The target is the type IV secretion protein Rhs from Kingella.

Target sequence: MPRYLTPAEIALIRPIFRHALDYAAIHIHGRRYLPLQNACTAMSPNGHSYYPRPLYRTDFAHGTWQERHLFIHECSHIWQHRLGYPVRRCGVWLALQGGYIAHRAYRYQHLLAGRHDLAQFNMEQQAQIIADFFTQKLQYQHEDAALKRVLQRFLRNPADAGLLPRRMRL

Starting minibinder: MDIIPAALAFLVRLASAYLNGDDDAGPGVRDMVEDFIDLVRDRMTPEMLEDYRRIYGDDPIQRRFFERYLQ

The two are predicted to dock like this:
């Protein structure tokens, strides 16, 4: 049975996504989205999140920092979907390019020297950047300067559809 | 950033397994298989098609899927 976000989960992510999400409309499923989905992989293809049982938590906001990081990462896909990005279709496109081999689609640090705008990163890189920045900020009271630069427009207005990936690059 | 023939071949085997294994594969699976087919149709170039057929064309699963969905 799907559930809504808990009050603590909303409190965790509302400072991040602010007015860009409809927090009351989000469902969390404690089940796989695809029958053959890896049990260690969450998916958020359609504005909602699907956590296989080993990853599912009744309240991610009270979990470990790794669990909070995963939750923020998946909520970033909900955010992309909310702004009109075809998350499911583009995930298939990244897979066709070999992006999930050795987590290649998630890696962004090698690109930070030349890319200073969130729209220059693919959907998985965006979710990782957001999760890394805000988890670091919340856990260590530290704002990574390179990530803050990339997130400038997001921090100003997360509802700006111009933040969505400009193209799919590894 | 082109389709990698090995990734295409792997996803064809996965899609084939879903389509053949259960008529009630669920709406999420069908949506993803449809996206997969549409994306390959949209992005496959003659060069990628030739590379894929050269490497995988003798595999009956790959040939059957291609003929049915990707021609």
């Amino acid at each position: 049975m799907p559930r809504y976000l808990t009050p603590a989960e909303i409190a965790l992510i509302r400072p991040i996504f602010r007015h860009a999400l409809d927090y009351a409309a989000i469902h969390i499923h404690g089940r796989r989205y695809l029958p053959l989905q890896n049990a260690c992989t969450a998916m958020s293809p359609n504005g909602h999140s699907y956590y296989p049982r080993p990853l599912y938590r009744t309240d991610f906001a009270h979990g470990t920092w790794q669990e909070r990081h995963l939750f923020i990462h998946e909520c970033s896909h909900i955010w992309q979907h909310r702004l009109g990005y075809p998350v499911r279709r583009c995930g298939v496109w990244l897979a066709l390019q070999g992006g999930y081999i050795a987590h290649r689609a998630y890696r962004y640090q090698h690109l930070l020297a030349g890319r200073h705008d969130l729209a220059q990163f693919n959907m998985e890189q965006q979710a990782q950047i957001i999760a890394d920045f805000f988890t670091q900020k919340l856990q260590y009271q530290h704002e990574d300067a390179a990530l803050k630069r990339v997130l400038q427009r997001f921090l100003r207005n997360p509802a700006d559809a111009g933040l969505l990936p400009r193209r799919m690059r590894l | 950033m082109d389709i990698i023939p090995a990734a295409l071949a792997f996803l064809v085997r996965l899609a084939s397994a879903y389509l053949n294994g259960d008529d009630d594969a669920g709406p999420g699976v069908r949506d993803m298989v449809e996206d997969f087919i549409d994306l390959v149709r949209d992005r496959m170039t003659p060069e990628m098609l030739e590379d894929y057929r050269r490497i995988y064309g003798d595999d009956p699963i790959q040939r059957r899927f291609f003929e049915r969905y990707l021609q």

All structures and outcomes here were computed, and none was measured in an experiment.

The first step changed the binder's valine 40 to threonine, in helix 2, where the valine rested against the target's Leu96. The variant's predicted grip loosened sharply compared with the starting design, which remained the parent. No reliable bound structure emerged, but threonine is close to valine in size, so the likely trouble was a polar hydroxyl in a greasy contact.

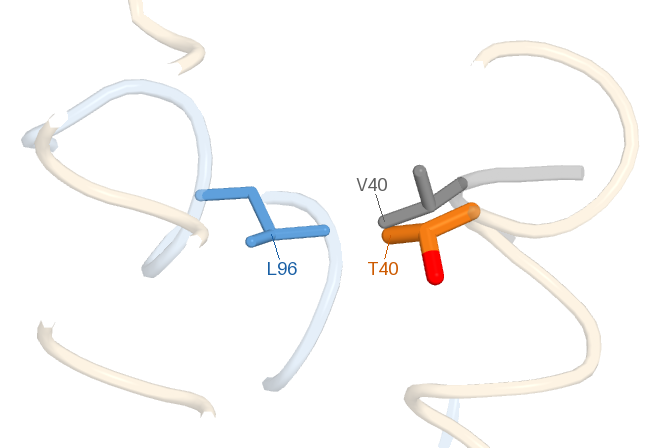
Valine 40 to threonine beside the target's Leu96, with the old side chain in gray, the new one in orange and the target in blue. Each close-up shows one of several predicted models, with close polar atoms joined by dashes; some don't hold up in repeat predictions, and the text doesn't count them.

Step two paired leucine 8 to glutamate, in helix 1, with arginine 43 to methionine, in helix 2. The old residues touched the target's Leu96 and Trp93, respectively. With both mutations in place, predicted binding was far weaker than for the parent, and the binder could not be placed with confidence. Burying a charge beside Leu96 is a plausible cause, though neither mutation was tested alone.

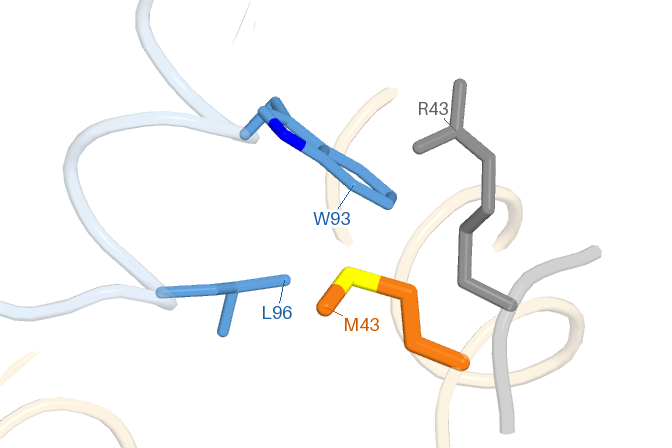
Arginine 43 to methionine, with the target's Trp93 and Leu96.

Next came glycine 28 to leucine, at a helix 2 position that only grazed the target's Tyr33 and Leu34. The mutation was predicted to impair binding severely and left no trustworthy model of the complex. A branched, purely hydrophobic side chain may have fitted poorly against this target loop.

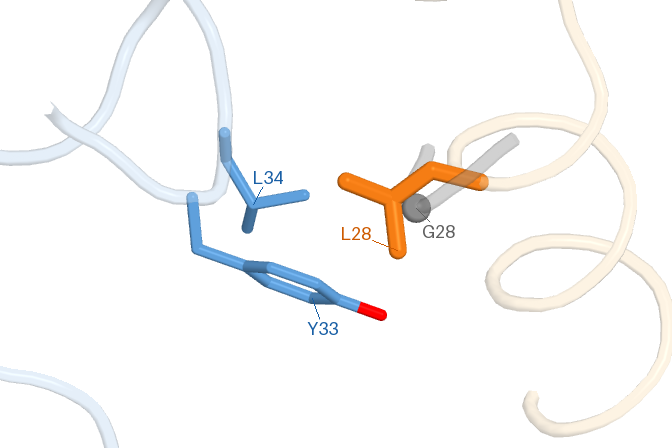
Glycine 28 to leucine, laid onto the parent's pose beside the target's Tyr33 and Leu34.

Step four changed leucine 14 to phenylalanine in helix 1, where the leucine met the target's Leu36. The binder formed a modelled interaction that roughly matched the parent's, so the parent was kept. The ring reached both Leu34 and Leu36 of the target, while the binder's Met1 lost touch with the target's Leu170. Either hydrophobic side chain seemed acceptable here.

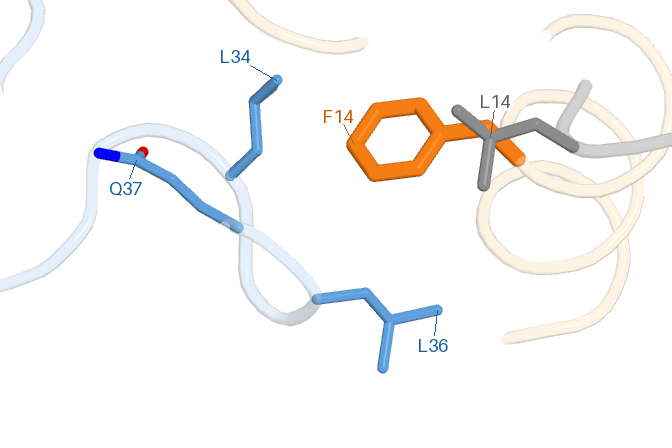
Leucine 14 to phenylalanine, with the target's Leu34, Leu36 and Gln37.

In step five, phenylalanine 36 to glycine replaced a helix 2 ring that lay against the target's Val92 and Leu96. The computed grip loosened greatly, and the binding geometry became uncertain. Glycine probably left a hole in the hydrophobic interface, and its flexibility may also have destabilized the helix.

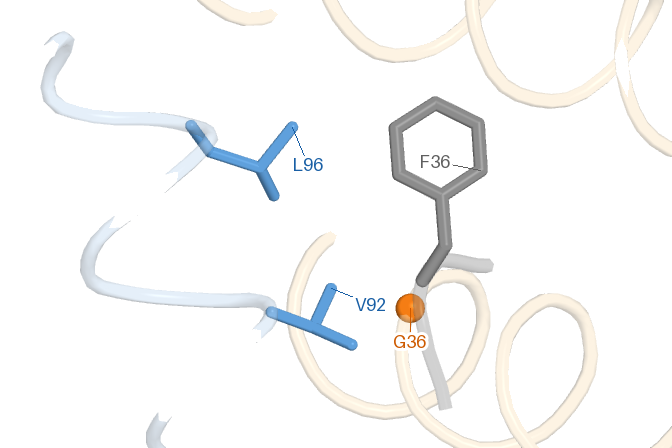
Phenylalanine 36 to glycine, with the target's Val92 and Leu96.

Step six combined isoleucine 4 to leucine with leucine 11 to glutamine. Ile4, in the binder's opening loop, made a backbone hydrogen bond with the target's Leu96 and touched its Gln97, while Leu11 in helix 1 covered the target's Ala95 and Leu96. With the pair in place, predicted binding was weaker than for the parent. Leu4 preserved the old contacts, but Gln11 lost Ala95, and the binder's Met32 lost the target's Met43. The polar glutamine is the likelier cause, although it was not isolated.

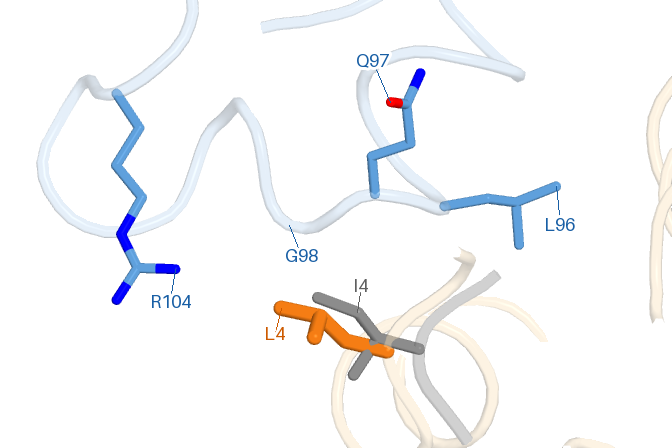
Isoleucine 4 to leucine, with the target's Leu96, Gln97, Gly98 and Arg104.

Step seven made two helix 2 mutations, phenylalanine 36 to tryptophan and valine 40 to leucine. Both old residues touched the target's Leu96, and Phe36 also met its Val92. Together they were predicted to impair binding heavily, with no dependable structure to inspect. Two larger side chains a turn apart may have overcrowded the same patch.

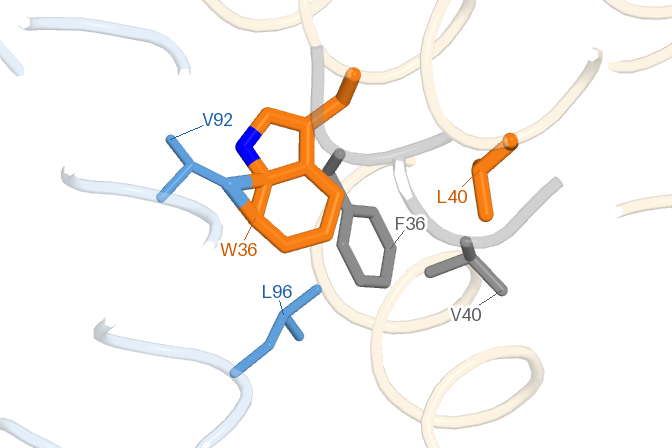
Phenylalanine 36 to tryptophan and valine 40 to leucine, with the target's Val92 and Leu96.

Step eight joined glycine 28 to tyrosine with aspartate 35 to alanine. The glycine skimmed the target's Tyr33 and Leu34, and the aspartate, also in helix 2, formed salt bridges with its Arg88 and Arg89. Carrying both, the binder formed a far weaker predicted interaction than the parent and found no convincing placement. Alanine cannot pair with arginine, but a poorly fitting tyrosine could also have been responsible.

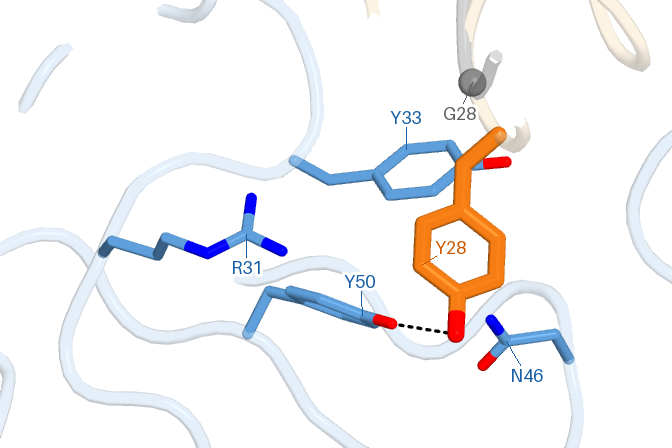
Glycine 28 to tyrosine, with the target's Arg31, Tyr33, Asn46 and Tyr50.

Step nine changed tyrosine 18 to leucine. This helix 1 tyrosine leaned on the target's Pro35 and Leu36 and hydrogen bonded to the Leu36 backbone. The variant's expected grip loosened drastically, and its position on the target was unresolved. Leucine is shorter and lacks both ring and hydroxyl, so it probably held this loop less well.

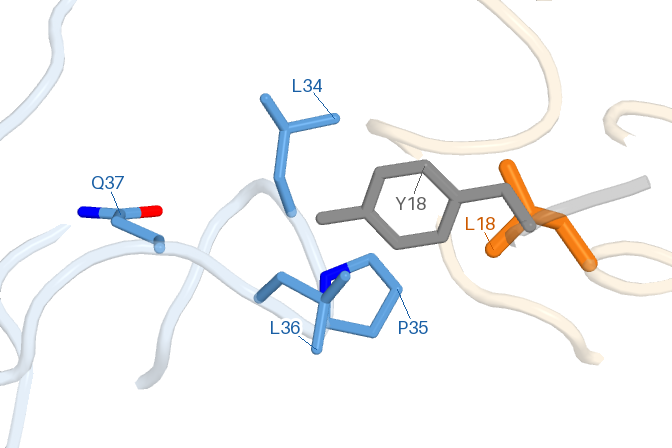
Tyrosine 18 to leucine, with the target's Leu34, Pro35, Leu36 and Gln37.

Step ten paired glycine 28 to glutamate with valine 29 to alanine. Gly28 brushed the target's Tyr33 and Leu34, and Val29 sat against that same leucine. The pair was predicted to improve binding greatly, and this design became the parent.

Glu28 formed a salt bridge with the target's Arg31, made a backbone hydrogen bond to its Tyr33, and lay against Tyr33 and Tyr50. Ala29 also met Tyr33. Nearby, the binder's Ala25 reached the target's Leu34 and Pro35, and its Ala17 picked up the target's Leu36 as Tyr18 let go of it. Glutamate likely suited this arginine and tyrosine surface better than leucine had, and the smaller alanine may have allowed a closer approach, but their contributions could not be separated.

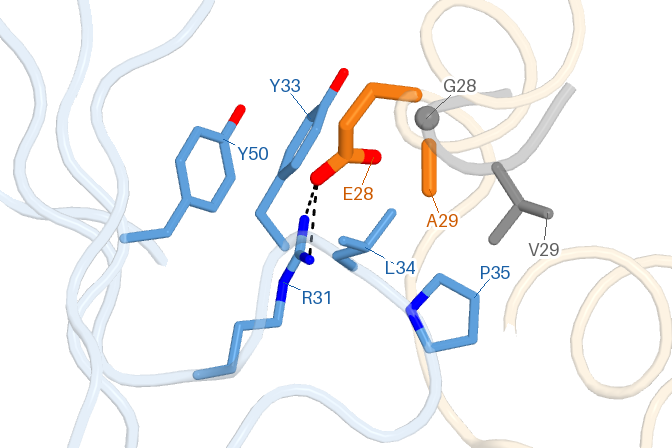
Glycine 28 to glutamate and valine 29 to alanine, with the target's Arg31, Tyr33, Leu34, Pro35 and Tyr50.

Step eleven changed methionine 1 to phenylalanine at the binder's tip, which in the new parent touched the target's Gln97, Arg169 and Leu170. Carrying it, the binder formed a weaker modelled interaction than the parent. The ring traded those partners for the target's Trp93, perhaps because it could not follow the path of the flexible methionine.

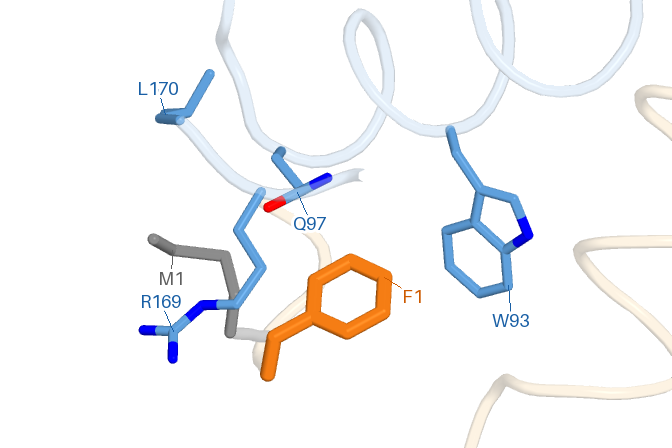
Methionine 1 to phenylalanine, with the target's Trp93, Gln97, Arg169 and Leu170.

Step twelve combined isoleucine 3 to tryptophan, in the opening loop, with arginine 43 to glutamate. Both old residues touched the target's Trp93, and Ile3 also met its Leu96. The predicted grip loosened a great deal. The binder shifted, with Trp3 moving to the target's Gly98 and Ile101 while Glu43 stayed on Trp93. The binder's Met1 and Ile4 came off the target's Gln97, and Ile4 lost its backbone hydrogen bond. The bulky tryptophan may have pried the loop away, though the charge reversal could have contributed.

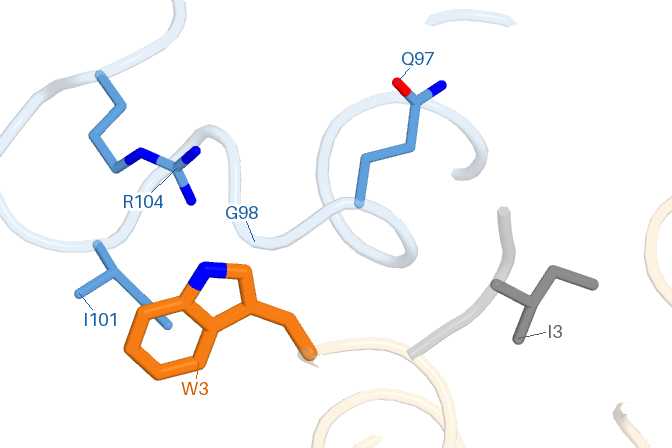
Isoleucine 3 to tryptophan, with the parent laid onto the new pose near the target's Gln97, Gly98, Ile101 and Arg104.

Step thirteen changed alanine 7 to phenylalanine, where helix 1 faced the target's Leu96. With it in place, computed binding was much weaker than for the parent. The ring kept Leu96 and added the target's Gln97, Gly98 and Ile101, while the binder's Ala17 lost the target's Leu36. These contacts do not explain so large a drop, though the position may simply have been too tight for a ring.

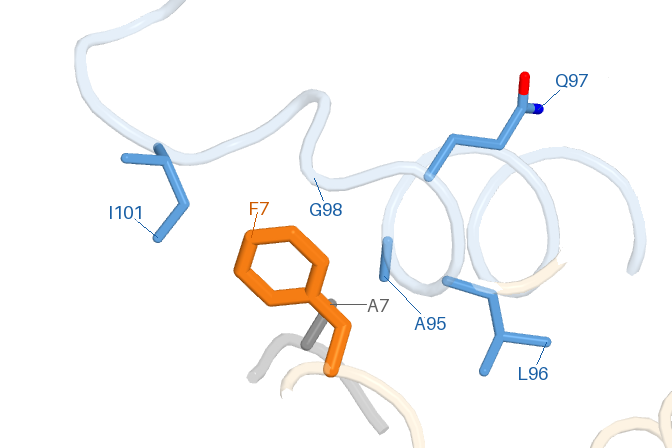
Alanine 7 to phenylalanine, with the target's Ala95, Leu96, Gln97, Gly98 and Ile101.

Step fourteen changed methionine 32 to tyrosine. From helix 2, the methionine touched the target's Tyr33, Leu34, Met43, Arg88 and Val92. The mutation was predicted to improve binding and was carried forward. Tyr32 kept all those partners except Met43. In helix 1, Phe10 took over the target's Leu36 from Leu14 and Ala17, and Leu14 moved onto the target's Leu34 and Pro35. A rigid ring may have filled the space between the target's loop and helix more snugly.

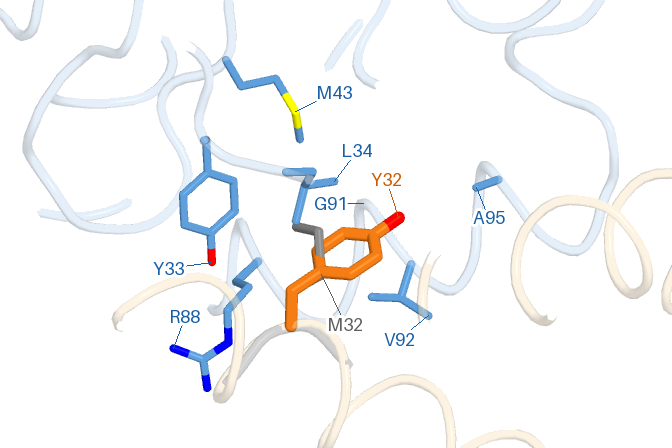
Methionine 32 to tyrosine, with target residues including Tyr33, Leu34, Met43, Arg88 and Val92.

Step fifteen tried phenylalanine 36 to tryptophan alone, again opposite the target's Val92 and Leu96. The binder formed a far weaker predicted interaction than its parent, with no credible bound arrangement. Taken with the glycine result, this suggested a space that phenylalanine filled with little room to spare.

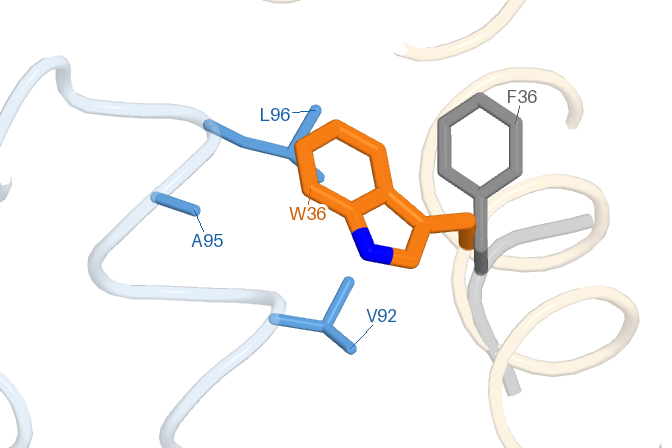
Phenylalanine 36 to tryptophan, with the target's Val92, Ala95 and Leu96.

Step sixteen changed glycine 26 to alanine in the loop before helix 2, which at this position made only glancing contact with the target's Arg31 and Tyr33. The modelled grip tightened, and the variant became the parent. Ala26 formed a backbone-to-backbone hydrogen bond with the target's Tyr33 and nestled against its Tyr33 and Tyr50.

The binder's Ala25 gained a backbone hydrogen bond to the target's Arg31, although Glu28 lost its salt bridge there. The binder's Ala17 reached the target's Pro35, and Ala29, which had drifted to the target's Leu34, returned to Tyr33. Being less flexible than glycine, alanine probably steadied the loop in a shape suited to backbone pairing.

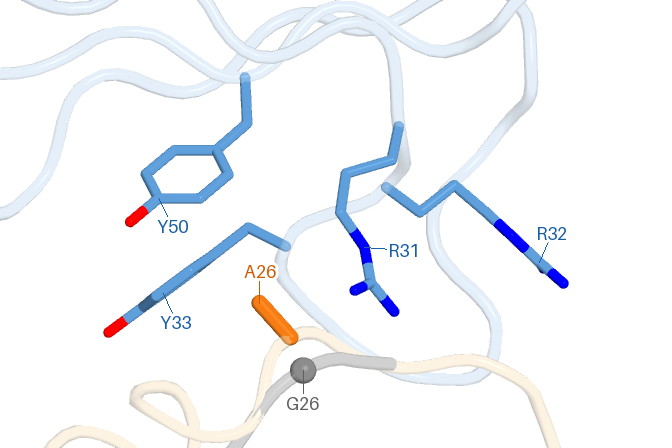
Glycine 26 to alanine, with the target's Arg31, Arg32, Tyr33 and Tyr50.

Step seventeen changed aspartate 2 to glutamate, at an opening loop position that scarcely reached the target's Leu96 and Gln97. With it in place, predicted binding was about the same as for the parent, which was retained. Glu2 stayed just as peripheral, so the extra length apparently had nothing to engage.

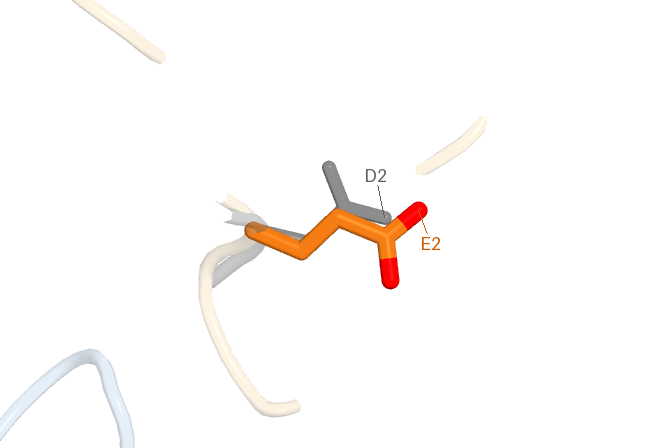
Aspartate 2 to glutamate, with no target residue near enough to draw.

The best design came from step sixteen and was predicted to bind far better than the start. It carried glycine 26 to alanine, glycine 28 to glutamate, valine 29 to alanine and methionine 32 to tyrosine.

Final minibinder: MDIIPAALAFLVRLASAYLNGDDDAAPEARDYVEDFIDLVRDRMTPEMLEDYRRIYGDDPIQRRFFERYLQ

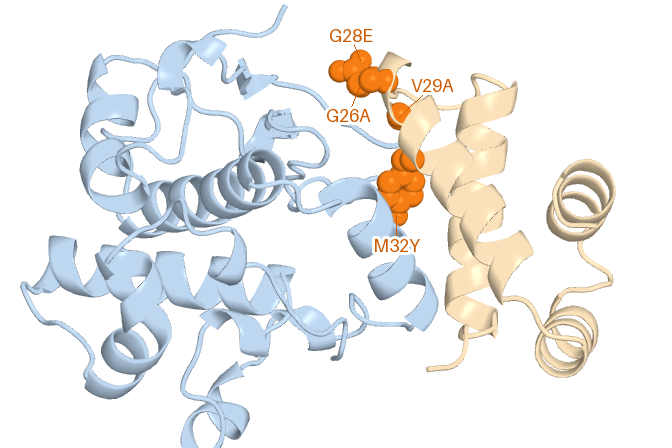
The final complex, with the target in pale blue, the binder in pale orange and the side chains that differ from the start as orange spheres.

Overall, the predictions favored a closely fitted hydrophobic surface over the target's Val92, Trp93 and Leu96. The binder supplied it with Ile3, Ala7, Leu8, Leu11, Phe36, Leu39 and Val40, alongside the backbone hydrogen bond from Ile4. Size appeared to matter as much as greasiness, with a small residue preferred at position 7, phenylalanine at 36 and a nonpolar side chain at 40.

Along the target's loop from Arg31 to Leu36, the models favored alanine at binder position 26, glutamate at 28 together with alanine at 29, and leucine or phenylalanine at 14. They also preferred tyrosine at 18 and at 32, where it spanned the target's loop and helix. Acidic residues met the target's arginines, with the binder's Asp23 and Asp24 at Arg32, Asp24 also at Arg31, and Asp31 and Asp35 at Arg88, though none of these aspartates was tested alone.

The predictions argued against polar side chains around the target's Leu96, large rings at binder positions 1 and 7 and possibly 3, leucine at 18 or 28, and either emptying or enlarging position 36.